Editing a nanobody against a GntR family regulator

The target was a GntR family transcriptional regulator from Actinomycetes, or possibly one domain of it. The site spanned several strands, nearby loops containing a run of prolines, and helical segments, one of them rich in glutamate.

Here is the target sequence: MTDRDFQPYRRVSPSRLRDRARSVWAADDPDRPPVVSDLVVAEEVPPPRVAEALGLDADALALVRRRVYLVEERPIQLAWTYYPAELVRESAIAEPETGPGGAYARLAELGSAPVRFREELRSRMPSHEEREVLRLGQAVPVIHVTRTAYQADDAAVEVNEMVLDAAAYVLEYHF

And here is the starting binder, a nanobody of 113 residues: DVQLQASGGGSVQAGGSLRLSCVASQNISEFDSLGWYRQVPGSQRERVALIYEDKKKYAGSVEGRFTISRDNAKNSIYLQMNNLKPEDSAVYYCRAQGFYEYWGQGTQVTVSS

Predicted complex (target, then binder):
């Protein structure tokens, strides 16, 4: 499949995530579900900005899930999802398969259901590694999205760092 | 693929110093995290020193004695180890991490009493 034939993948606004009657991850494109590749699940000292966002002390570990998402065999997103390790270590979030409802269902079972989200989006040129992994064409930028999820007492429980192939996405927002 | 070549290990008496070097095959400024780890046989590899976004972090057992640094122009990461102790004896591995992690092959440090 050439880039000209690839229909942009729709990523839907997180504002819908406030609807408690619906799944936290409403389907972005239900006809083209992503395939996960290169999954790593590990406990690490997180980047300082992630530690700060999660309210972690300098030595505290985060559990990270790193993976590549592919749609129609095209890599379109790199993702690093960080959780406080002490919160999630004994849950399926720390396993290759997170189970029904995904990580947010696991967080709800732990008493830490996300109820509010914040996203920061920045456009930039990719690193050499990002260009190779996403198979980006020359001069194709990335969109770096950082989403922080907060539980009811406003403590952050998840930071999701995403690097999107800007040529492969439409970002859609509903207010 | 990123390759890392670690060097500078050796034998030294307690109280001595060594400087470890790690040369990357590509630009180290692209990585989010650069670091040194060490491992004794039969134990898990443990973190010694890291650079994240220009902040440096050290294991408590080496703080004040070891200094991590980098030279982007030479694609190199260094570990200056001062006042070495027998418990610092280990194979030392450099690590660079972007989306993937990359490890050097290790360099042996042996500190005798």
């Amino acid at each position: 499949m050439t880039d000209r034939d690839f229909q942009p993948y729709r990523r839907v606004s997180p504002s819908r995530l406030r609807d408690r009657a619906r799944s936290v991850w409403a389907a972005d494109d239900p006809d083209r579900p992503p395939v996960v590749s290169d999954l790593v699940v590990a406990e690490e000292v997180p980047p300082p900005r992630v530690a700060e966002a999660l309210g972690l002390d300098a030595d505290a570990l985060a559990l990270v899930r790193r993976r590549v998402y592919l749609v129609e065999e095209r890599p379109i997103q790199l993702a690093w999802t960080y959780y406080p390790a002490e919160l999630v270590r004994e849950s399926a979030i720390a396993e290759p398969e997170t189970g029904p409802g995904g990580a947010y269902a696991r967080l709800a079972e732990l008493g830490s259901a996300p109820v509010r989200f914040r996203e920061e989006l920045r456009s930039r040129m990719p690193s050499h590694e990002e260009r190779e992994v996403l198979r980006l064409g020359q001069a194709v930028p990335v969109i770096h999205v950082t989403r922080t999820a907060y539980q009811a007492d406003d403590a952050a429980v998840e930071v999701n760092e995403m690097v999107l192939d800007a040529a492969a996405y439409v970002l859609e927002y509903h207010f | 693929d990123v390759q890392l070549q670690a060097s500078g290990g050796g034998s030294v008496q307690a109280g001595g110093s060594l400087r470890l070097s790690c040369v990357a095959s590509q630009n180290i400024s692209e990585f989010d995290s650069l670091g040194w780890y060490r491992q004794v046989p039969g134990s898990q590899r443990e973190r010694v020193a890291l650079i994240y976004e220009d902040k440096k972090k050290y294991a408590g057992s080496v703080e004040g004695r070891f200094t991590i640094s980098r030279d982007n122009a030479k694609n190199s990461i260094y570990l200056q180890m001062n006042n070495l102790k027998p418990e610092d004896s280990a194979v030392y591995y450099c690590r660079a991490q972007g989306f993937y992690e990359y490890w050097g092959q290790g360099t042996q440090v042996t500190v005798s009493s």

Residues are numbered sequentially along each chain, without an antibody numbering scheme. Every structure here, and every gain, loss or neutral effect, was computed rather than measured.

In the starting model, the binder's CDR1 loop lay by target Ser127 and His128, and CDR2 met the target stretch from Val45 to Arg49. CDR3 reached the target's strands and its Glu129. Each mutant was made from the best design so far, which I'll call the template, and was compared with it.

1. Mutant E30L had greatly diminished predicted binding. In the template, binder Glu30 in CDR1 rested against target Ser127 and hydrogen-bonded to the backbone of target His128. With leucine there, the binder could not be placed reliably on the target. A leucine side chain cannot form hydrogen bonds, so a reasonable inference is that this exposed piece of target backbone needed a polar partner. The edit was dropped.

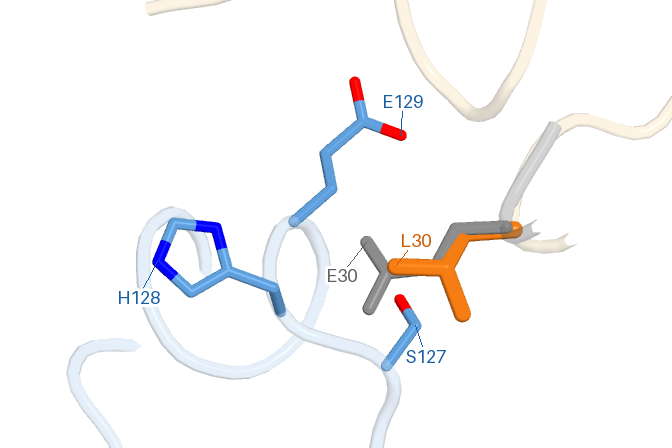
Edit E30L is shown with the old side chain in gray, the new one in orange, and target Ser127, His128 and Glu129 in blue. Here and below, any dashes link polar atoms that lie close in one sampled model; a bond that most other predictions lack is treated as absent in the text.

2. Think of E30N as a predicted downgrade to binding. Binder Asn30 still leaned on target Ser127, but the hydrogen bond to the His128 backbone was gone. Polarity alone was apparently not enough. Target His128 sat at the start of a helix, where backbone amides often welcome a negative charge, and asparagine is both neutral and shorter than glutamate. Either reach or charge may have mattered. The template kept Glu30.

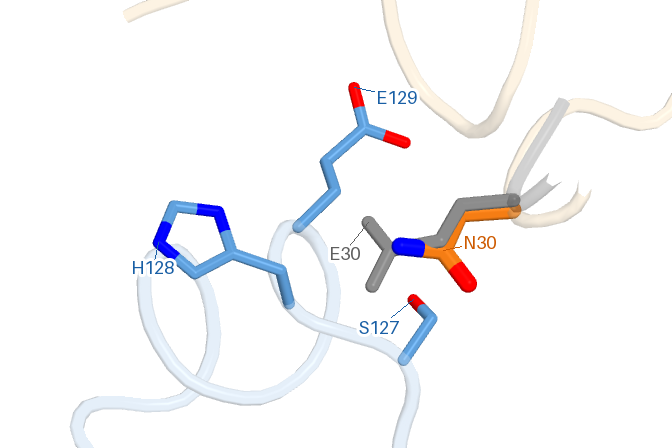
Edit E30N is shown beside target Ser127, His128 and Glu129.

3. In comparison to the template, the binder carrying G98L+Y102Q showed a large loss of predicted affinity. Both edits fell in CDR3, where binder Gly98 had only grazed target Trp80 and Glu129, and binder Tyr102 had hydrogen-bonded to that same glutamate. The mutant gave no trustworthy arrangement of the complex, so there were no new contacts to read. Because the edits came together, I can't assign the loss to either, and neither was kept.

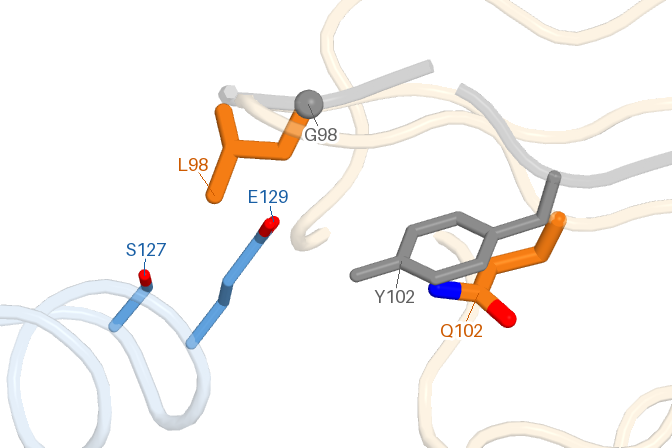
Edits G98L+Y102Q are shown with target Ser127 and Glu129.

4. Predicted binding after Y100F+Y102W deteriorated sharply. In CDR3, binder Tyr100 had lain against target Asp38 and Val133, hydrogen-bonding to Asp38 through its side chain and to target Glu129 through its backbone. Binder Tyr102 had also bonded to Glu129. The replacements were still aromatic, yet the binder's position became uncertain. Removing hydroxyl groups that faced acidic residues may have been costly, as may the bulk of tryptophan, but this mutant could not separate those effects. Both tyrosines stayed.

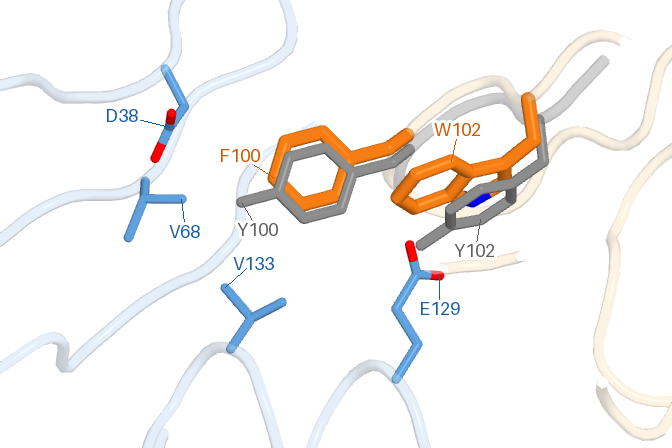
Edits Y100F+Y102W are shown among target Asp38, Val68, Glu129 and Val133.

5. What was modeled in this case was Y52V+K55M, and it appeared to enhance binding. In CDR2, binder Tyr52 had covered target Val45, Pro46, Pro47 and Pro48 and hydrogen-bonded to the Val45 backbone. The smaller Val52 touched just Val45 and Pro48. Binder Lys55 had rested on Pro48, whereas Met55 only brushed target Val45, Ala58 and Asp59. Nearby, binder Leu50 gained contact with Val45, binder Glu53 lost its salt bridge to target Arg49, and binder Lys57 lost its hydrogen bond to the Ala58 backbone. Nonpolar side chains may suit a surface of valine and proline, though with so much lost, the contacts did not readily explain the gain. The pair was carried forward as the new template.

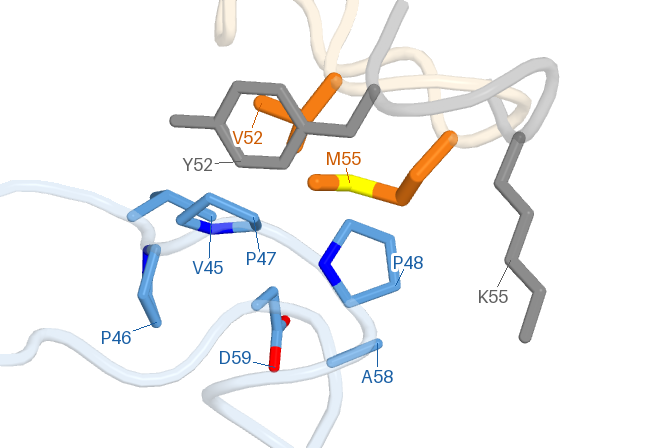
Edits Y52V+K55M are shown with target Val45 through Pro48, Ala58 and Asp59.

6. The computed verdict on V52L+F99Y was that it probably made a far worse binder. Binder Val52 had touched target Val45 and Pro48. Binder Phe99, in CDR3, had nestled among target Arg66, Arg67, Val68, Leu78 and Trp80, with its backbone hydrogen-bonded to target Arg66 and Glu129. No dependable binding geometry emerged for the mutant. Each edit added bulk, so crowding at either position was possible. The template was unchanged.

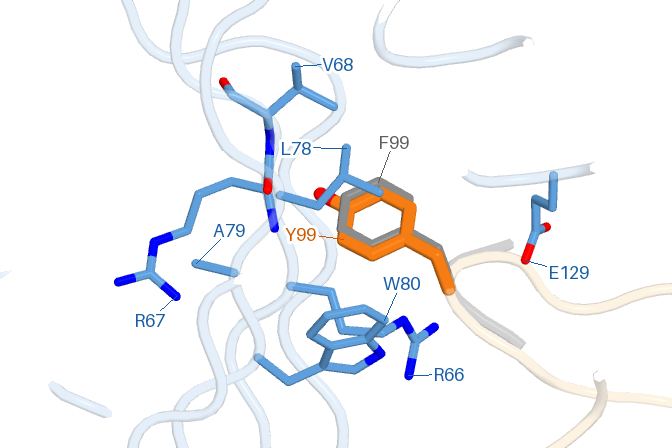
The F99Y edit of this pair is shown with target Arg66, Arg67, Val68, Leu78, Trp80 and Glu129.

7. Mutant F99L left predicted binding severely diminished. Binder Phe99 had fitted against the target's strands, and with Leu99 the model no longer settled on a convincing complex. Here a single edit was responsible. Leucine is hydrophobic too, so I infer that this pocket favored the size and flat face of a ring, which can lie along arginine side chains and against target Trp80. Phe99 was retained.

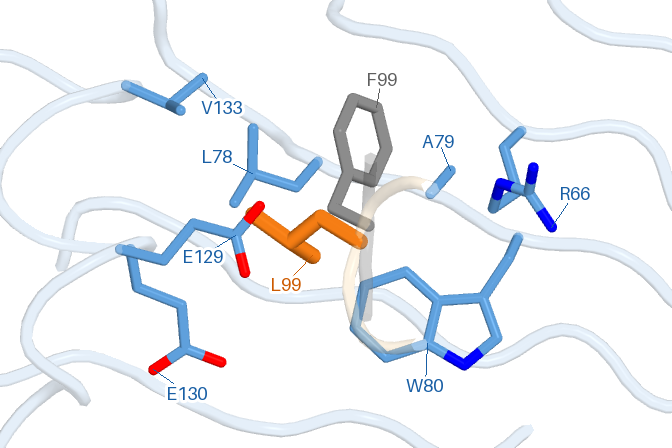
Edit F99L is shown near target Arg66, Leu78, Trp80, Glu129 and Val133.

8. Think of G98Y as an upgrade to predicted binding. Binder Gly98, having no side chain, had made only glancing contact with target Arg66, Trp80 and Glu129. Tyr98 pressed against target Trp80, Glu129 and Glu130 and hydrogen-bonded to Glu130. It seemed to fill unused space with a ring suited to the tryptophan and a hydroxyl suited to the acid. Elsewhere, binder Val52 and Glu53 picked up contact with target Pro47, and Glu53 regained its salt bridge to target Arg49, although binder Tyr102 lost its bond to Glu129. This mutant became the template.

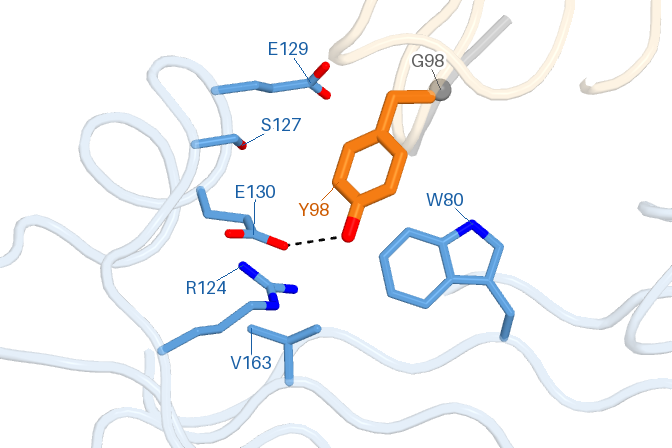
Edit G98Y is shown with target Trp80, Glu129, Glu130 and their neighbors.

9. In comparison to that template, the binder carrying Y98H showed a gain in predicted affinity. Like the tyrosine, binder His98 lay against target Trp80, Glu129 and Glu130 and hydrogen-bonded to Glu130, but its backbone also bonded to Trp80. Binder Tyr102 recovered its hydrogen bond to Glu129, and binder Lys57 formed a salt bridge with target Asp59. Perhaps the smaller ring did the same job while letting CDR3 seat more comfortably. His98 went into the template.

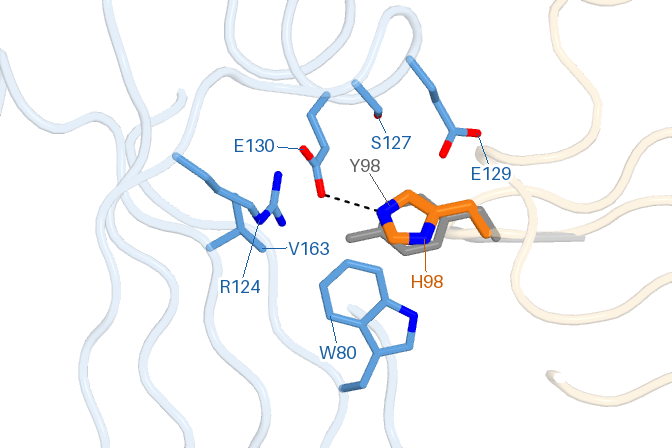
Edit Y98H is shown with target Trp80, Glu129, Glu130 and surrounding residues.

10. After Y100E+Y102V, modeled binding of the target deteriorated greatly. Binder Tyr100 had engaged target Asp38 and Val133, and both tyrosines had bonded to target Glu129. Without them, the binder had no reliable placement. Glu100 would have brought a negative charge close to Asp38, and the Val102 side chain could offer Glu129 no hydrogen bond. Either would plausibly suit this acidic surface poorly, but their shares of the loss remained unknown. The pair was discarded.

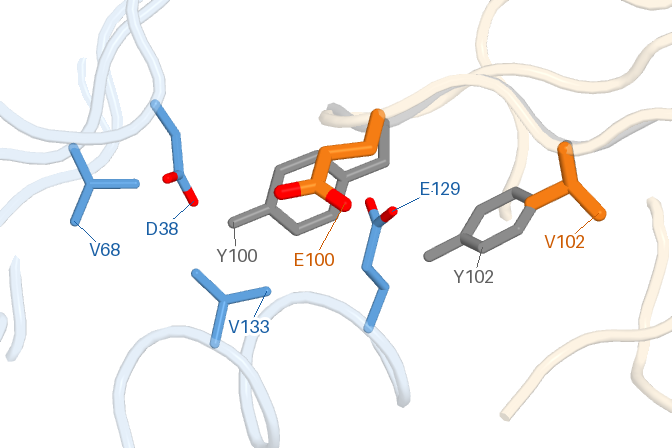
Edits Y100E+Y102V are laid onto the earlier design's pose, beside target Asp38, Val68, Glu129 and Val133.

11. What was modeled here was F99Y alone, and it appeared to impair binding. Binder Tyr99 kept the backbone bonds that Phe99 had made to target Arg66 and Glu129, and added hydrogen bonds to the backbone of target Asp38, Arg67 and Val68. Most of the packing survived, but contact with target Leu78 did not. Notice that extra hydrogen bonds did not bring a better prediction. A hydroxyl must shed water to be buried, and the new bonds may not have repaid that cost. The template kept Phe99.

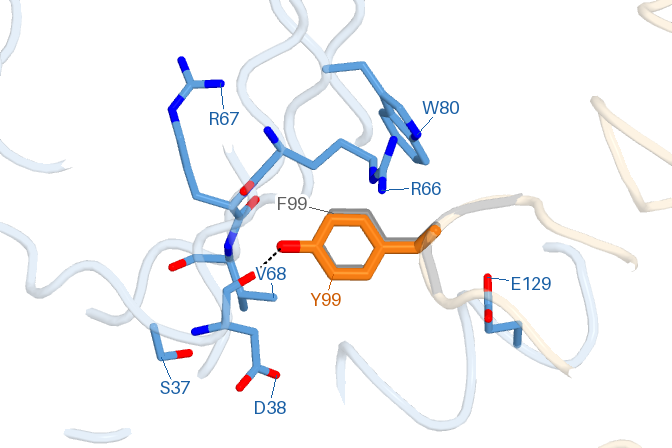
Edit F99Y is shown with target Asp38, Arg66, Arg67, Val68, Trp80 and Glu129.

12. The computed verdict on Q26S was that it was probably a neutral change. Binder Gln26, in CDR1, had touched target His128 and hydrogen-bonded to it, while the shorter Ser26 made no consistent contact with the target. That interaction apparently contributed little, as often happens when water can serve equally well as a partner. With no clear gain, the edit was not adopted.

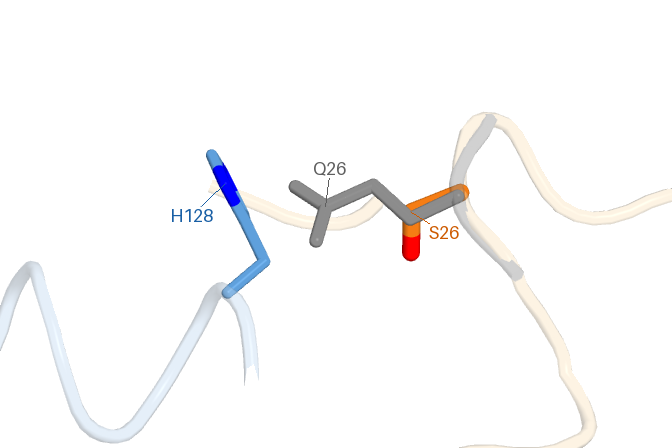
Edit Q26S is shown next to target His128.

13. For mutant H98R+F99L, predicted binding was greatly diminished. Binder His98 and Phe99 had both lain against target Trp80, with the histidine reaching target Glu130 and the phenylalanine occupying the pocket on the strands. With both rings gone, the complex could not be modeled with confidence. F99L had been very damaging by itself on an earlier template and could have accounted for this result, so we learned little about arginine at binder position 98. Neither edit was kept.

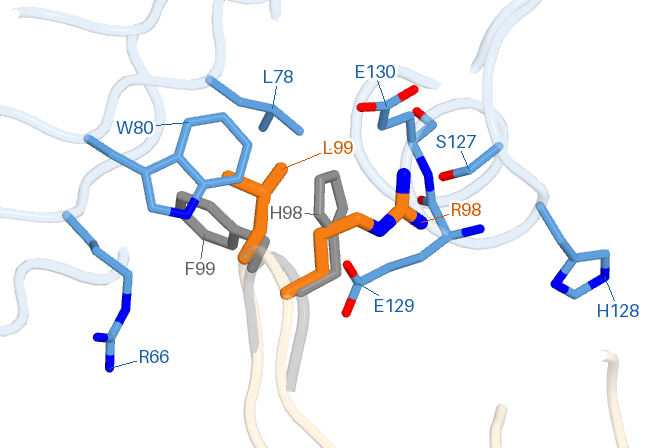
Edits H98R+F99L are laid onto the earlier design's pose, near target Arg66, Leu78, Trp80, Glu129 and Glu130.

14. Think of Q26I+F99Y as a large predicted downgrade. Binder Ile26 still touched target His128 but lacked the glutamine's hydrogen bond, and binder Glu30 gained contact with that histidine. Binder Tyr99 again bonded to the backbone of target Asp38, Arg67 and Val68, this time keeping contact with Leu78. The loss exceeded that of F99Y alone on the same template, suggesting that isoleucine added a cost in this combination. The contacts did not reveal why, since Ser26 had given up the same hydrogen bond without evident harm. The template stood.

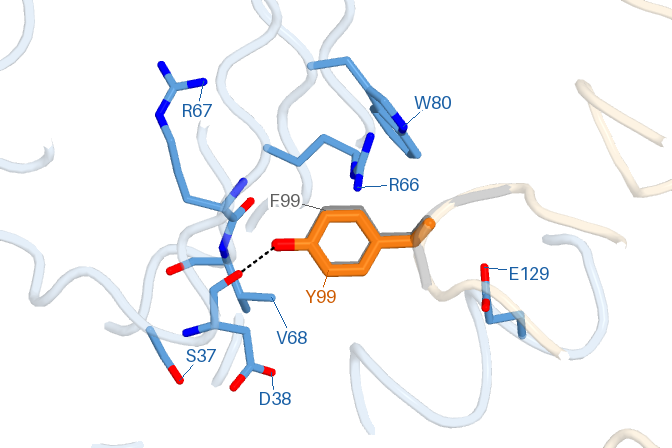
The F99Y edit of this pair is shown among target Asp38, Arg66, Arg67, Val68, Trp80 and Glu129.

15. In comparison to the template, the binder carrying H98I showed a steep loss of computed affinity. Binder Ile98 preserved the backbone hydrogen bond to target Trp80 and still touched target Glu129. It gave up the histidine's packing against Trp80 and Glu130, along with the hydrogen bond to Glu130. Since tyrosine and histidine had each helped here, the position seemed to favor a flat ring with a polar group over a branched hydrocarbon. His98 stayed.

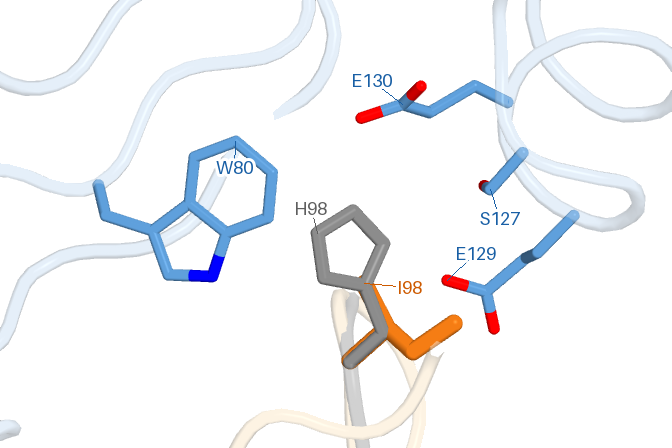
Edit H98I is shown with target Trp80, Ser127, Glu129 and Glu130.

16. Predicted binding after Y102R remained comparable. Binder Tyr102 had rested on target Glu129 and hydrogen-bonded to it, and Arg102 formed a salt bridge with it instead. Binder Glu30 also gained contact with target His128, and binder Lys57 bonded to the backbone of target Ala58. One way of engaging the glutamate had apparently been traded for another of similar worth, and the template kept Tyr102.

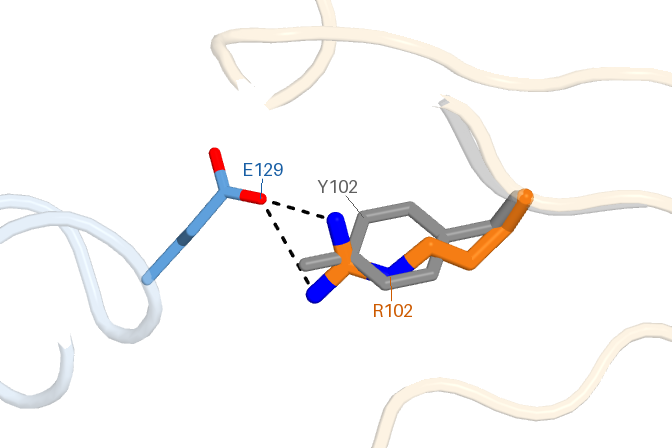
Edit Y102R is shown beside target Glu129.

The best design overall was therefore mutant 9, which differed from the start by Y52V+K55M+G98H. Its predicted binding was far better than the starting nanobody's, and its interface was modeled with confidence.

Here is its sequence: DVQLQASGGGSVQAGGSLRLSCVASQNISEFDSLGWYRQVPGSQRERVALIVEDMKKYAGSVEGRFTISRDNAKNSIYLQMNNLKPEDSAVYYCRAQHFYEYWGQGTQVTVSS

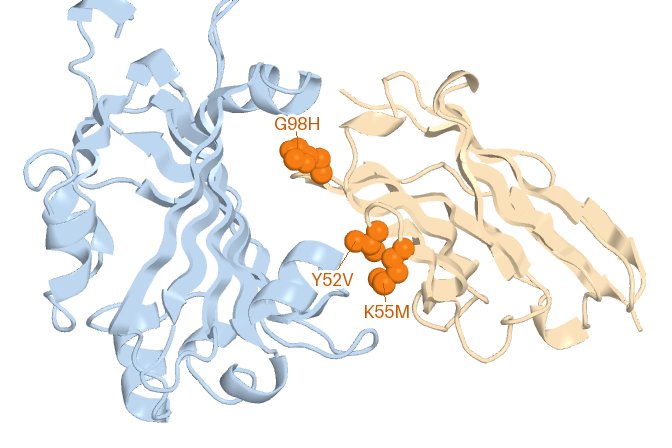
The whole final complex is shown with the target in pale blue, the binder in pale orange, and the side chains that differ from the start as orange spheres.

So what did this target want from a binder? At the center of the interface, in CDR3, the predictions favored a polar ring at position 98, preferably histidine, against target Trp80 and Glu130, and phenylalanine at 99 in the pocket on the strands. They supported keeping binder Tyr100 against target Asp38 and Val133, although it was only ever changed alongside position 102. At 102, either tyrosine or arginine served as a partner for target Glu129.

Around that center, the predictions favored binder Glu30 against the backbone of target His128, while binder position 26 tolerated serine. In CDR2 they preferred the nonpolar Val52 and Met55, as a pair, by the target's prolines, with binder Glu53 and Lys57 meeting the opposite charges of target Arg49 and Asp59.

As for what to avoid in the binder, the predictions went against leucine or asparagine at 30, isoleucine at 98, leucine or tyrosine at 99, and both paired replacements of Tyr100 and Tyr102. On the whole, they favored closely fitted rings around target Trp80, with hydrogen bond donors facing the acidic residues nearby.